# Interface mutations in a minibinder designed against a HicB family antitoxin

The target is a HicB family antitoxin from a type II toxin-antitoxin system, and the sequence used here may represent a single domain of it. The binder is a helical miniprotein of 77 residues.

Target sequence: MKTLKIIVEKHPDGYVAYPLGLKGVVVAEGETYEEALAEVKSAIRFHIETFGNDAFENDDIMETFVAEVAV

Starting binder sequence: SKEERDLLVELAGLLYKFVFNHLNGASYAELQAIFDRIKEVAGKMGDSEFAKSGVAIVAKAMKTGDAEQVAEDILSL

This is the structural model for those sequences.
Amino acid sequence: MKTLKIIVEKHPDGYVAYPLGLKGVVVAEGETYEEALAEVKSAIRFHIETFGNDAFENDDIMETFVAEVAV
Amino acid sequence: SKEERDLLVELAGLLYKFVFNHLNGASYAELQAIFDRIKEVAGKMGDSEFAKSGVAIVAKAMKTGDAEQVAEDILSL
């Protein structure tokens, strides 16, 4: 079983979700957090079905952090 | 904007649908129908480099018939 990190962004007009660690642009939308997450999971499954193991980035990322800085 | 995001989501889905169908032996007519939809959506996206590159890759695939090459090219967008 492979797991992927998902970024979910809340926008004024809905939610956008996309995975980390896949090649290509894989993105989904929803009216709720849960809907966007479900839609991106479906899009990810189709992406992996289409491209197989080539869908995955070839990198050695150990951890991912989200940080904030003032600019 | 929401319109730009909606178009991006739709175009990406169509590009992957094209690749999936081509890899699974879809007819020329079936692939042409998907390509027509790709051009329609991309036409709404202005100067998007993603849209222009996606259209060019699929157009090349329509000429060559090389499903594995289009899969590789689309993943590199």
């Amino acid at each position: 079983m492979k797991t992927l990190k998902i970024i979910v962004e809340k926008h004024p007009d809905g939610y956008v979700a996309y995975p980390l660690g896949l090649k290509g642009v894989v993105v989904a939308e929803g009216e709720t957090y849960e809907e966007a997450l479900a839609e991106v999971k479906s899009a990810i499954r189709f992406h992996i079905e289409t491209f197989g193991n080539d869908a995955f980035e070839n990198d050695d990322i150990m951890e991912t952090f989200v940080a904030e800085v003032a600019v | 904007s929401k319109e730009e995001r909606d178009l991006l989501v739709e175009l990406a889905g169509l590009l992957y649908k094209f690749v999936f169908n081509h890899l699974n032996g879809a007819s020329y007519a079936e692939l042409q129908a998907i390509f027509d939809r790709i051009k329609e959506v991309a036409g709404k996206m202005g100067d998007s480099e993603f849209a222009k590159s996606g259209v060019a890759i699929v157009a090349k695939a329509m000429k060559t018939g090389d499903a594995e090459q289009v899969a590789e090219d689309i993943l590199s967008l």

The site on the target has three parts. A largely polar end comprises the strand residues His11, Val16, Ala28 and Glu29, together with the loop residue Asp13. A loop presents Lys23, Gly24, Val25 and Val27. A helical region, rich in aromatic side chains, supplies Phe46, His47, Glu49, Thr50, Phe51, Asp54 and Ala55. Helix 1 of the starting binder spans all three parts, supported by helices 3 and 4.

All structures and binding changes described here are computational predictions, not experimental observations. Each round is compared with the baseline, meaning the best design up to that point.

## 1. Arg5Glu and Asp6Asn

With Arg5Glu and Asp6Asn in helix 1, the modelled interface deteriorates sharply. In the baseline, binder Arg5 forms salt bridges with target Asp13 and Glu29 and touches Val16, while binder Asp6 lies near the like-charged Glu29. The variant cannot be placed reliably on the target. A glutamate facing acidic residues plausibly causes repulsion, although its effect cannot be separated from that of Asn6. The starting design remains the baseline.

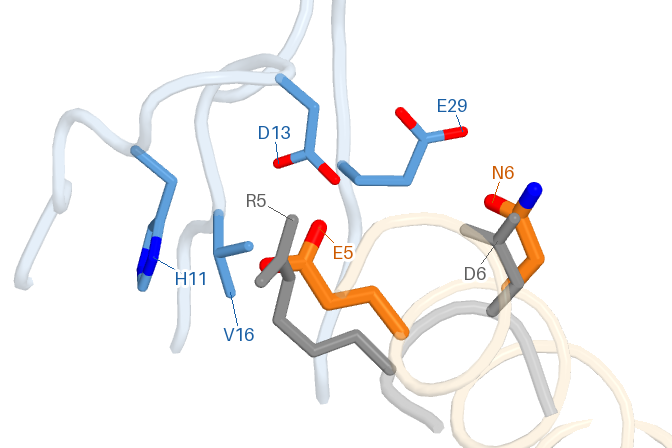
Binder Arg5Glu and Asp6Asn, with old side chains in gray, new ones in orange, and target His11, Asp13, Val16 and Glu29 in blue. Each close-up shows one of several predicted models, with close polar atoms joined by dashes; only those that persist from model to model count as bonds in the text.

## 2. Ala12Leu and Ala71Trp

The pair Ala12Leu and Ala71Trp comes out far behind in the prediction and is discarded. Binder Ala12, in helix 1, only grazes target Val25, and binder Ala71, in helix 4, rests against target Phe51. No dependable binding geometry emerges once both are enlarged. Either side chain may be too bulky to let its helix settle against the target.

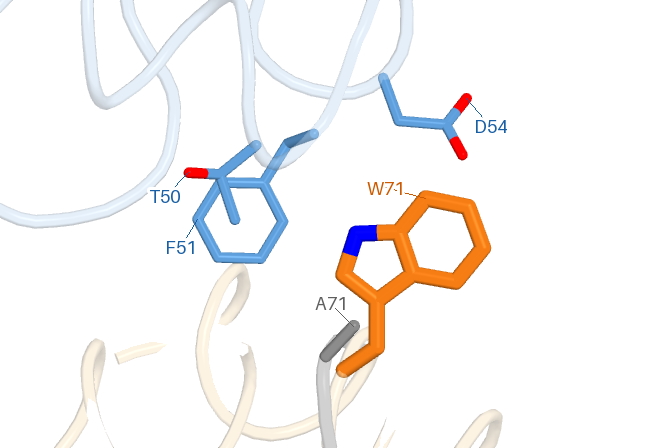
Binder Ala71Trp with target Thr50, Phe51 and Asp54.

## 3. Ala12Val

Ala12Val alone makes the modelled interaction weaker, so alanine stays. The binder's new valine makes fuller contact with target Val25 than alanine does. Such hydrophobic contact would ordinarily be expected to help, and the contacts do not explain the loss.

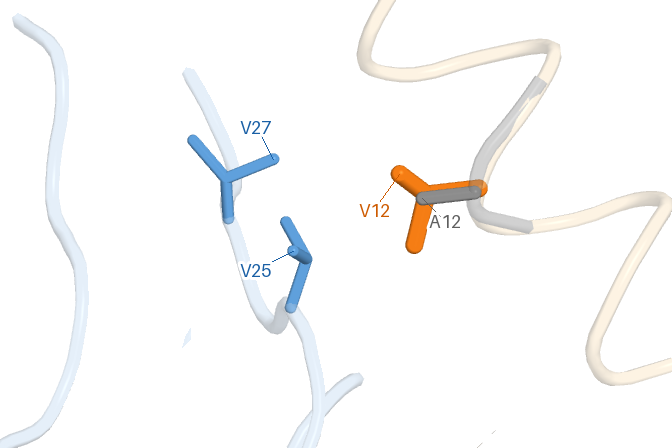
Binder Ala12Val beside target Val25 and Val27.

## 4. Phe50Met

The modelled interface deteriorates with Phe50Met, in helix 3, and the baseline is kept. The ring of binder Phe50 lies against target Val25, whereas methionine keeps no consistent contact with the target. A flexible chain probably covers this hydrophobic loop residue less well than a broad, rigid ring.

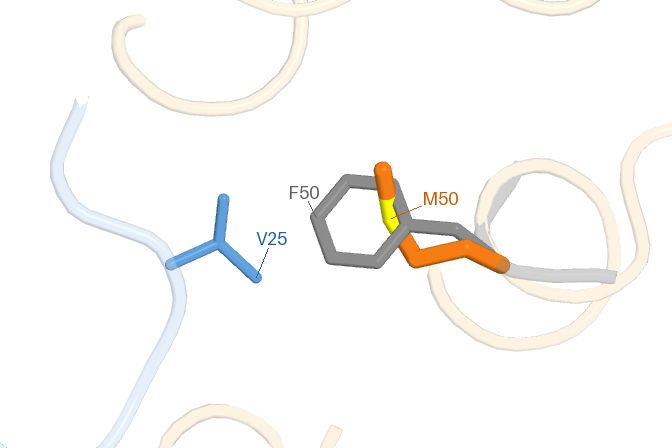
Binder Phe50Met with target Val25.

## 5. Arg5Lys and Leu75Met

Combining Arg5Lys with Leu75Met leaves the modelled interaction much weaker, and neither is retained. Binder Leu75, in helix 4, sits among target Lys23, Phe51 and Asp54, while binder Arg5 pairs with the acidic end of the site. The mutations preserve charge and hydrophobicity, yet the complex has no trustworthy predicted arrangement. Side-chain shape may therefore matter at one or both positions.

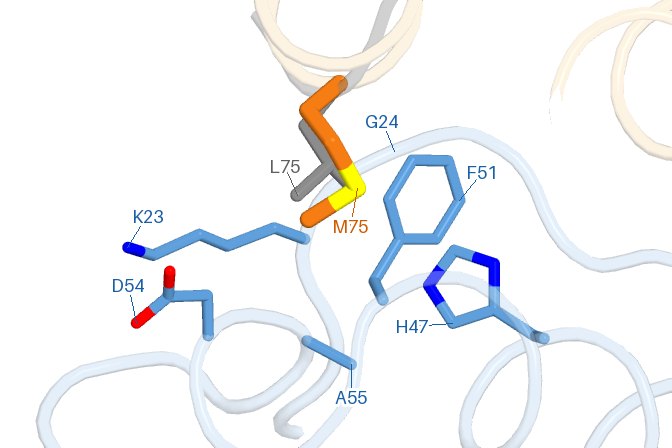
Binder Leu75Met with target Lys23, Gly24, His47, Phe51, Asp54 and Ala55.

## 6. Leu75Glu

Leu75Glu on its own falls far behind the baseline in the prediction and is dropped. The binder's placement becomes too uncertain to assign new contacts. The leucine's surroundings suggest a reason: glutamate would remove nonpolar cover from target Phe51 and bring a negative charge close to target Asp54.

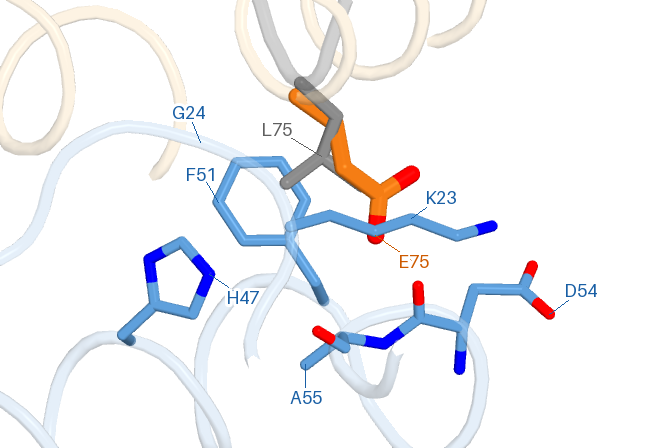
Binder Leu75Glu among target residues including Lys23, Phe51 and Asp54.

## 7. Arg5Asn and Asp6His

Arg5Asn with Asp6His leaves the modelled interface essentially unchanged, and the baseline stands. Binder Asn5 still touches target Val16 but lacks the salt bridges, while binder His6 replaces a like-charge approach to target Glu29 with a hydrogen bond and packing. Binder Lys2 also gains a backbone hydrogen bond with target Asp13, and binder Val9 reaches target Ala28. These gains may offset the losses, and Arg5 is evidently replaceable in this setting.

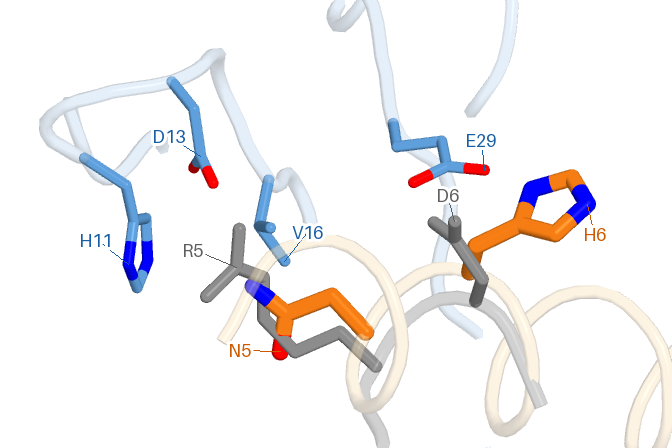
Binder Arg5Asn and Asp6His with target His11, Asp13, Val16 and Glu29.

## 8. Phe50Leu

The modelled interaction gets weaker with Phe50Leu, which is not adopted. Unlike methionine, leucine stays in contact with target Val25. Elsewhere, binder Arg5 exchanges its salt bridge to target Glu29 for a hydrogen bond to target His11, and binder Val9 meets target Ala28. Since both aliphatic replacements lose ground, the size or flat shape of phenylalanine seems to matter beyond hydrophobicity alone.

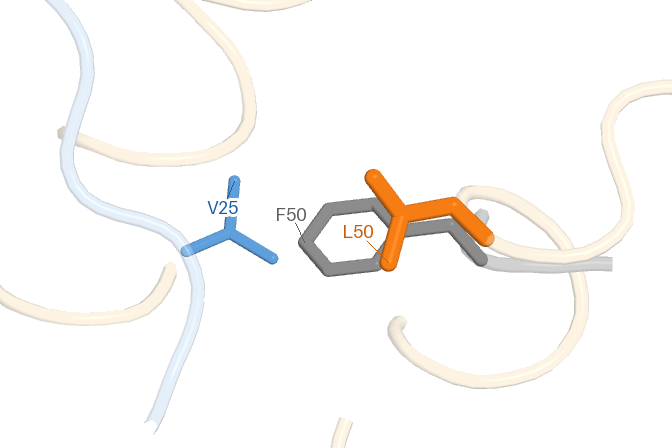
Binder Phe50Leu with target Val25.

## 9. Tyr16Met

With Tyr16Met, in helix 1, the modelled interface improves, and this variant becomes the baseline. Binder Tyr16 hydrogen-bonds to the backbone of target Val25 and contacts Val25, Phe46, His47 and Phe51. Methionine keeps only Phe46 and His47.

Other binder residues gain partners: Val9 meets target Ala28, Ile74 meets target Phe51, and Leu75 meets target Ala55, although Arg5 loses its salt bridge to target Glu29. One interpretation is that removing the bulky ring lets helix 4 seat more closely. A residue with extensive contacts is not necessarily the best occupant of its position.

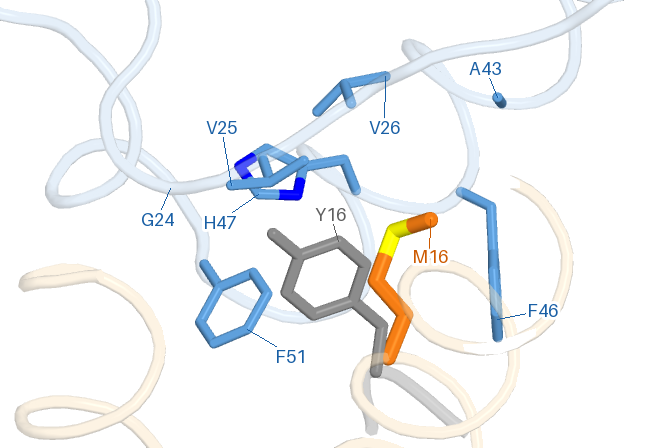
Binder Tyr16Met with target residues including Val25, Phe46, His47 and Phe51.

## 10. Asp6Val and Phe50Tyr

Asp6Val and Phe50Tyr together cause a large deterioration of the modelled interface, so the Met16 design remains the baseline. No reliable bound structure is obtained. Valine would remove the binder's like charge near target Glu29 but offer that residue no polar partner, and tyrosine would add a hydroxyl near hydrophobic target Val25. Either mismatch could contribute.

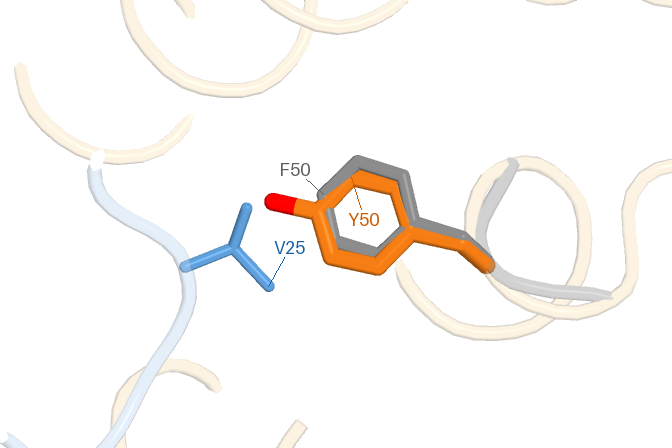
Binder Phe50Tyr, superimposed on the baseline pose, with target Val25.

## 11. Met16Asp and His22Leu

The variant carrying Met16Asp and His22Leu comes out ahead in the prediction, and both mutations enter the baseline. Binder Asp16 keeps the contacts with target Phe46 and His47 and adds a hydrogen bond to His47, whose imidazole is a natural partner for a carboxylate. Binder Ala12 now also sits against target Val25.

Binder position 22, further along helix 1, has no persistent target contact as either histidine or leucine. The hydrogen bond is thus the more visible explanation, but an indirect contribution from Leu22 cannot be excluded.

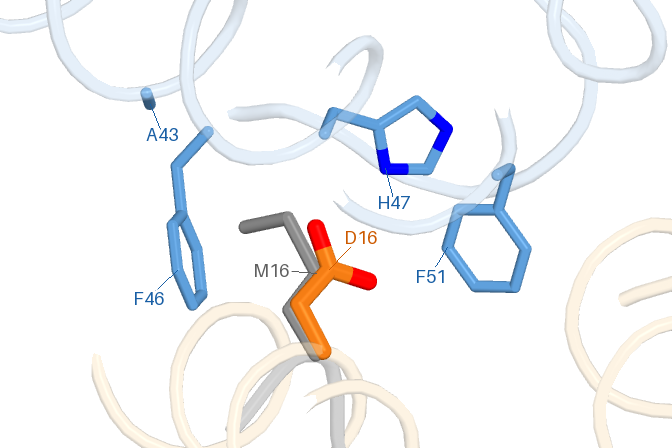
Binder Met16Asp with target Ala43, Phe46, His47 and Phe51.

## 12. Asp6Ser

Asp6Ser comes out about level in the prediction and is not carried forward. Serine replaces the like-charge approach to target Glu29 with a hydrogen bond, while binder Leu8 loses contact with target Val27. The local gain may be cancelled by the lost packing, or both may be minor.

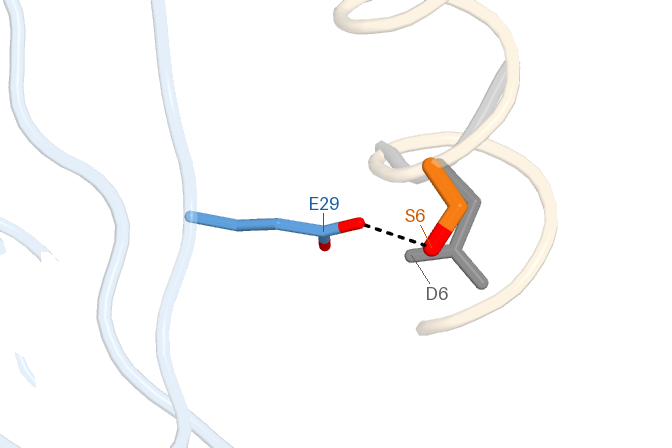
Binder Asp6Ser beside target Glu29.

## 13. Val9Ser and Leu75Trp

Introducing Val9Ser and Leu75Trp weakens the modelled interaction, and the baseline is unchanged. Binder Val9, in helix 1, lies across target Val27, Ala28 and Glu29; serine keeps Val27 and hydrogen-bonds to Glu29 but gives up the other packing. Binder Trp75 retains the leucine's packing partners but loses the baseline's main-chain hydrogen bond with target Gly24. Reduced nonpolar contact at position 9 and a backbone displaced by the large indole are both plausible causes.

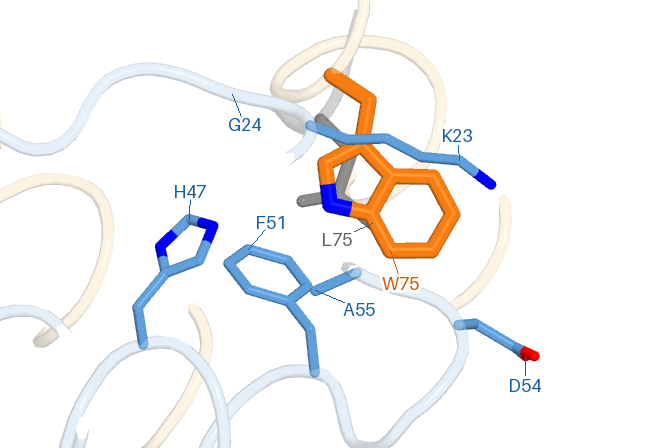
Binder Leu75Trp with target Lys23, Gly24, His47, Phe51, Asp54 and Ala55.

## 14. Ala12Thr and Glu72Gln

The modelled interaction is about as strong with Ala12Thr and Glu72Gln as without them, and neither is kept. Binder Thr12 contacts target Val25, as alanine does. In helix 4, binder Gln72 hydrogen-bonds to target Asp54, whereas glutamate has no lasting target contact. Both mutations may be neutral, or the new bond may mask a cost of enlarging position 12.

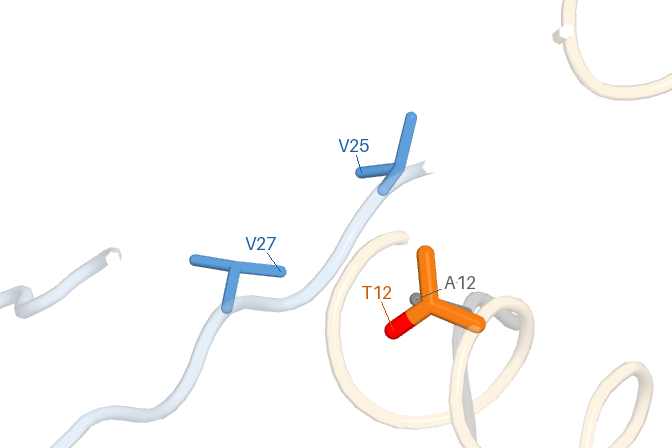
Binder Ala12Thr with target Val25 and Val27.

## 15. Val9Phe

Val9Phe puts the design behind in the prediction, so valine is retained. The ring keeps the contacts with target Val27, Ala28 and Glu29 and extends to Val16. Meanwhile, binder Leu8 parts from target Val27, and binder Arg5 regains its salt bridge to target Glu29 but no longer lies against target His11. The larger side chain appears to disturb its neighbours more than its extra reach repays.

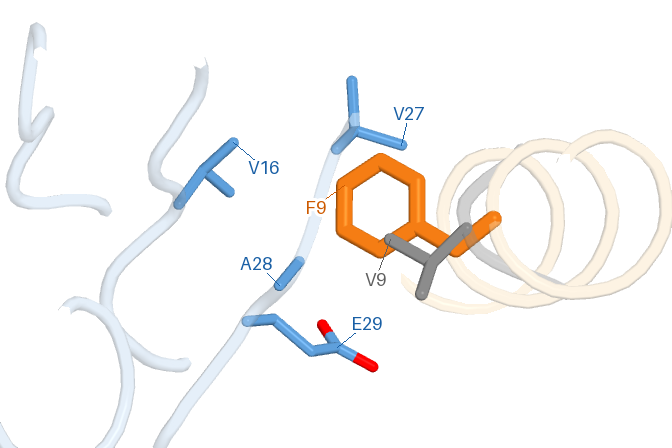
Binder Val9Phe with target Val16, Val27, Ala28 and Glu29.

## 16. Asp16Leu and Lys17Gly

After Asp16Leu and Lys17Gly, the modelled interface deteriorates greatly, and the pair is discarded. Binder Leu16 touches target Phe46, His47, Thr50 and Phe51 but cannot make the hydrogen bond to His47. Binder Gly17 loses the lysine's marginal contact with target Phe46.

Contacts also lapse along helix 1, where binder Leu8, Ala12 and Phe20 separate from target Val27, Val25 and Glu49, respectively. The missing hydrogen bond, the tendency of glycine to destabilize helices, or both could underlie this loosening.

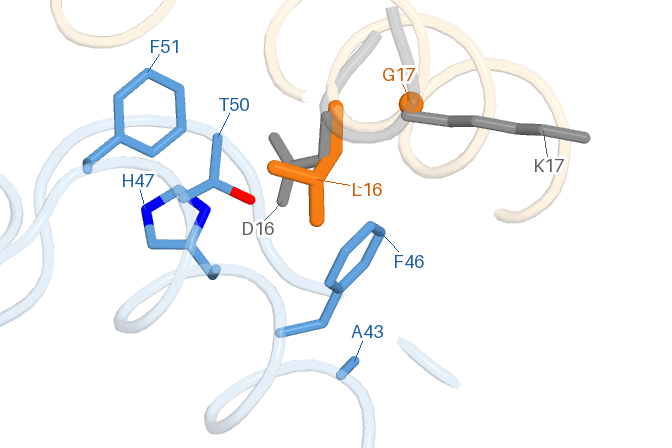
Binder Asp16Leu and Lys17Gly with target Ala43, Phe46, His47, Thr50 and Phe51.

## 17. Phe20His and Leu23Asn

Phe20His with Leu23Asn, late in helix 1, makes no appreciable difference to the modelled interface, and the baseline stands. Binder Phe20 covers target Phe46, Glu49 and Thr50, whereas histidine reaches only Phe46. Binder Asn23 hydrogen-bonds to the backbone of target Thr50, a residue that leucine merely brushes. The polar gain may compensate for the reduced packing.

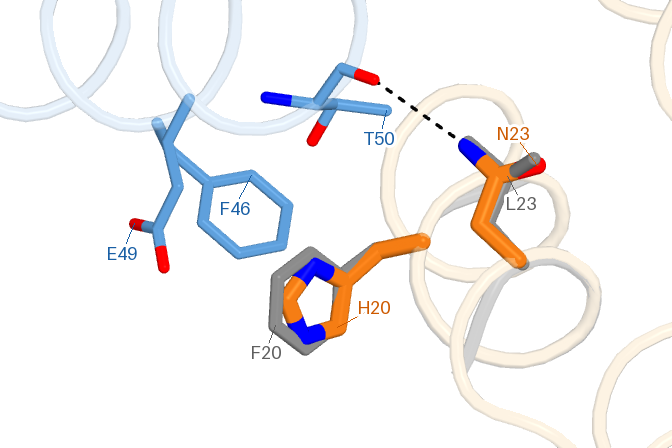
Binder Phe20His and Leu23Asn with target Phe46, Glu49 and Thr50.

## 18. Leu8Trp and Leu75Ser

The modelled interaction becomes far weaker with Leu8Trp and Leu75Ser, and both are dropped. Despite its size, binder Trp8 only skims target Val27, against which leucine fits well. Binder Ser75 keeps the main-chain hydrogen bond with target Gly24 and the contact with Phe51, but loses target Lys23, Asp54 and Ala55. Packing diminishes at both positions, so neither mutation can be singled out.

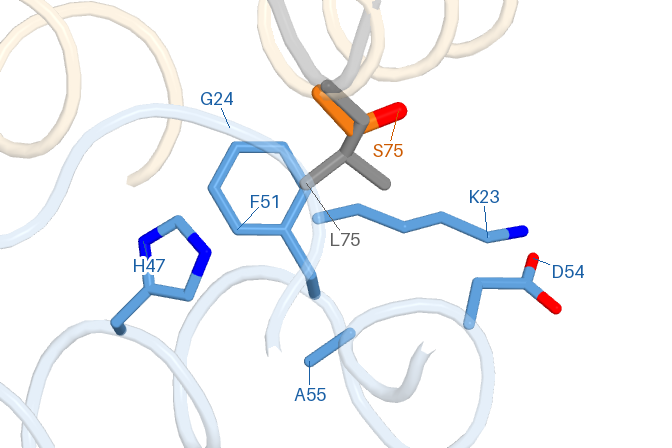
Binder Leu75Ser with target Lys23, Gly24, His47, Phe51, Asp54 and Ala55.

## The resulting design

The best design overall is that of round 11. It differs from the start by Tyr16Asp and His22Leu, comes out far ahead of it in the prediction, and has a confidently modelled interface.

Final binder sequence: SKEERDLLVELAGLLDKFVFNLLNGASYAELQAIFDRIKEVAGKMGDSEFAKSGVAIVAKAMKTGDAEQVAEDILSL

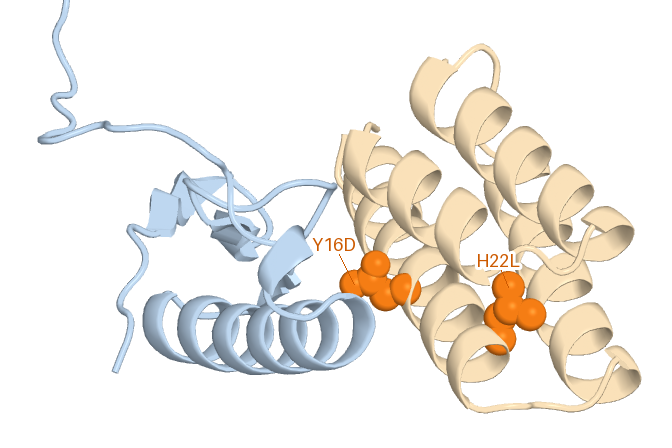
The whole final complex, with the target in pale blue, the binder in pale orange, and binder Asp16 and Leu22 as orange spheres.

## What the predictions favor against this target

The predictions favor closely fitted hydrophobic side chains over the target's loop and aromatic region. On helix 1, binder Leu8 and Val9 cover target Val27, binder Ala12 meets target Val25, and binder Val19 and Phe20 together cover target Phe46, Thr50 and Phe51. Binder Phe50 also covers Val25 and is preferred to methionine or leucine. On helix 4, binder Ala71, Ile74 and Leu75 gather around target Phe51. Every variant replacing Leu75 falls behind, although only glutamate is tested alone.

At binder position 16, methionine is preferred to tyrosine, and an aspartate that hydrogen-bonds to target His47 fares best, in combination with Leu22. Near target Asp13 and Glu29, the model accepts arginine at binder position 5, or asparagine paired with His6, and relieving the like charge at position 6 brings no net gain.

The predictions argue against an acidic residue at binder position 75 and against enlarging Val9 to phenylalanine or Ala12 to valine. More tentatively, because the evidence comes from paired mutations, they disfavor glutamate at position 5, tryptophan at positions 8 and 71, and glycine at position 17. Overall, they favor side chains that let helices 1 and 4 sit against the target together over those that simply touch more of it.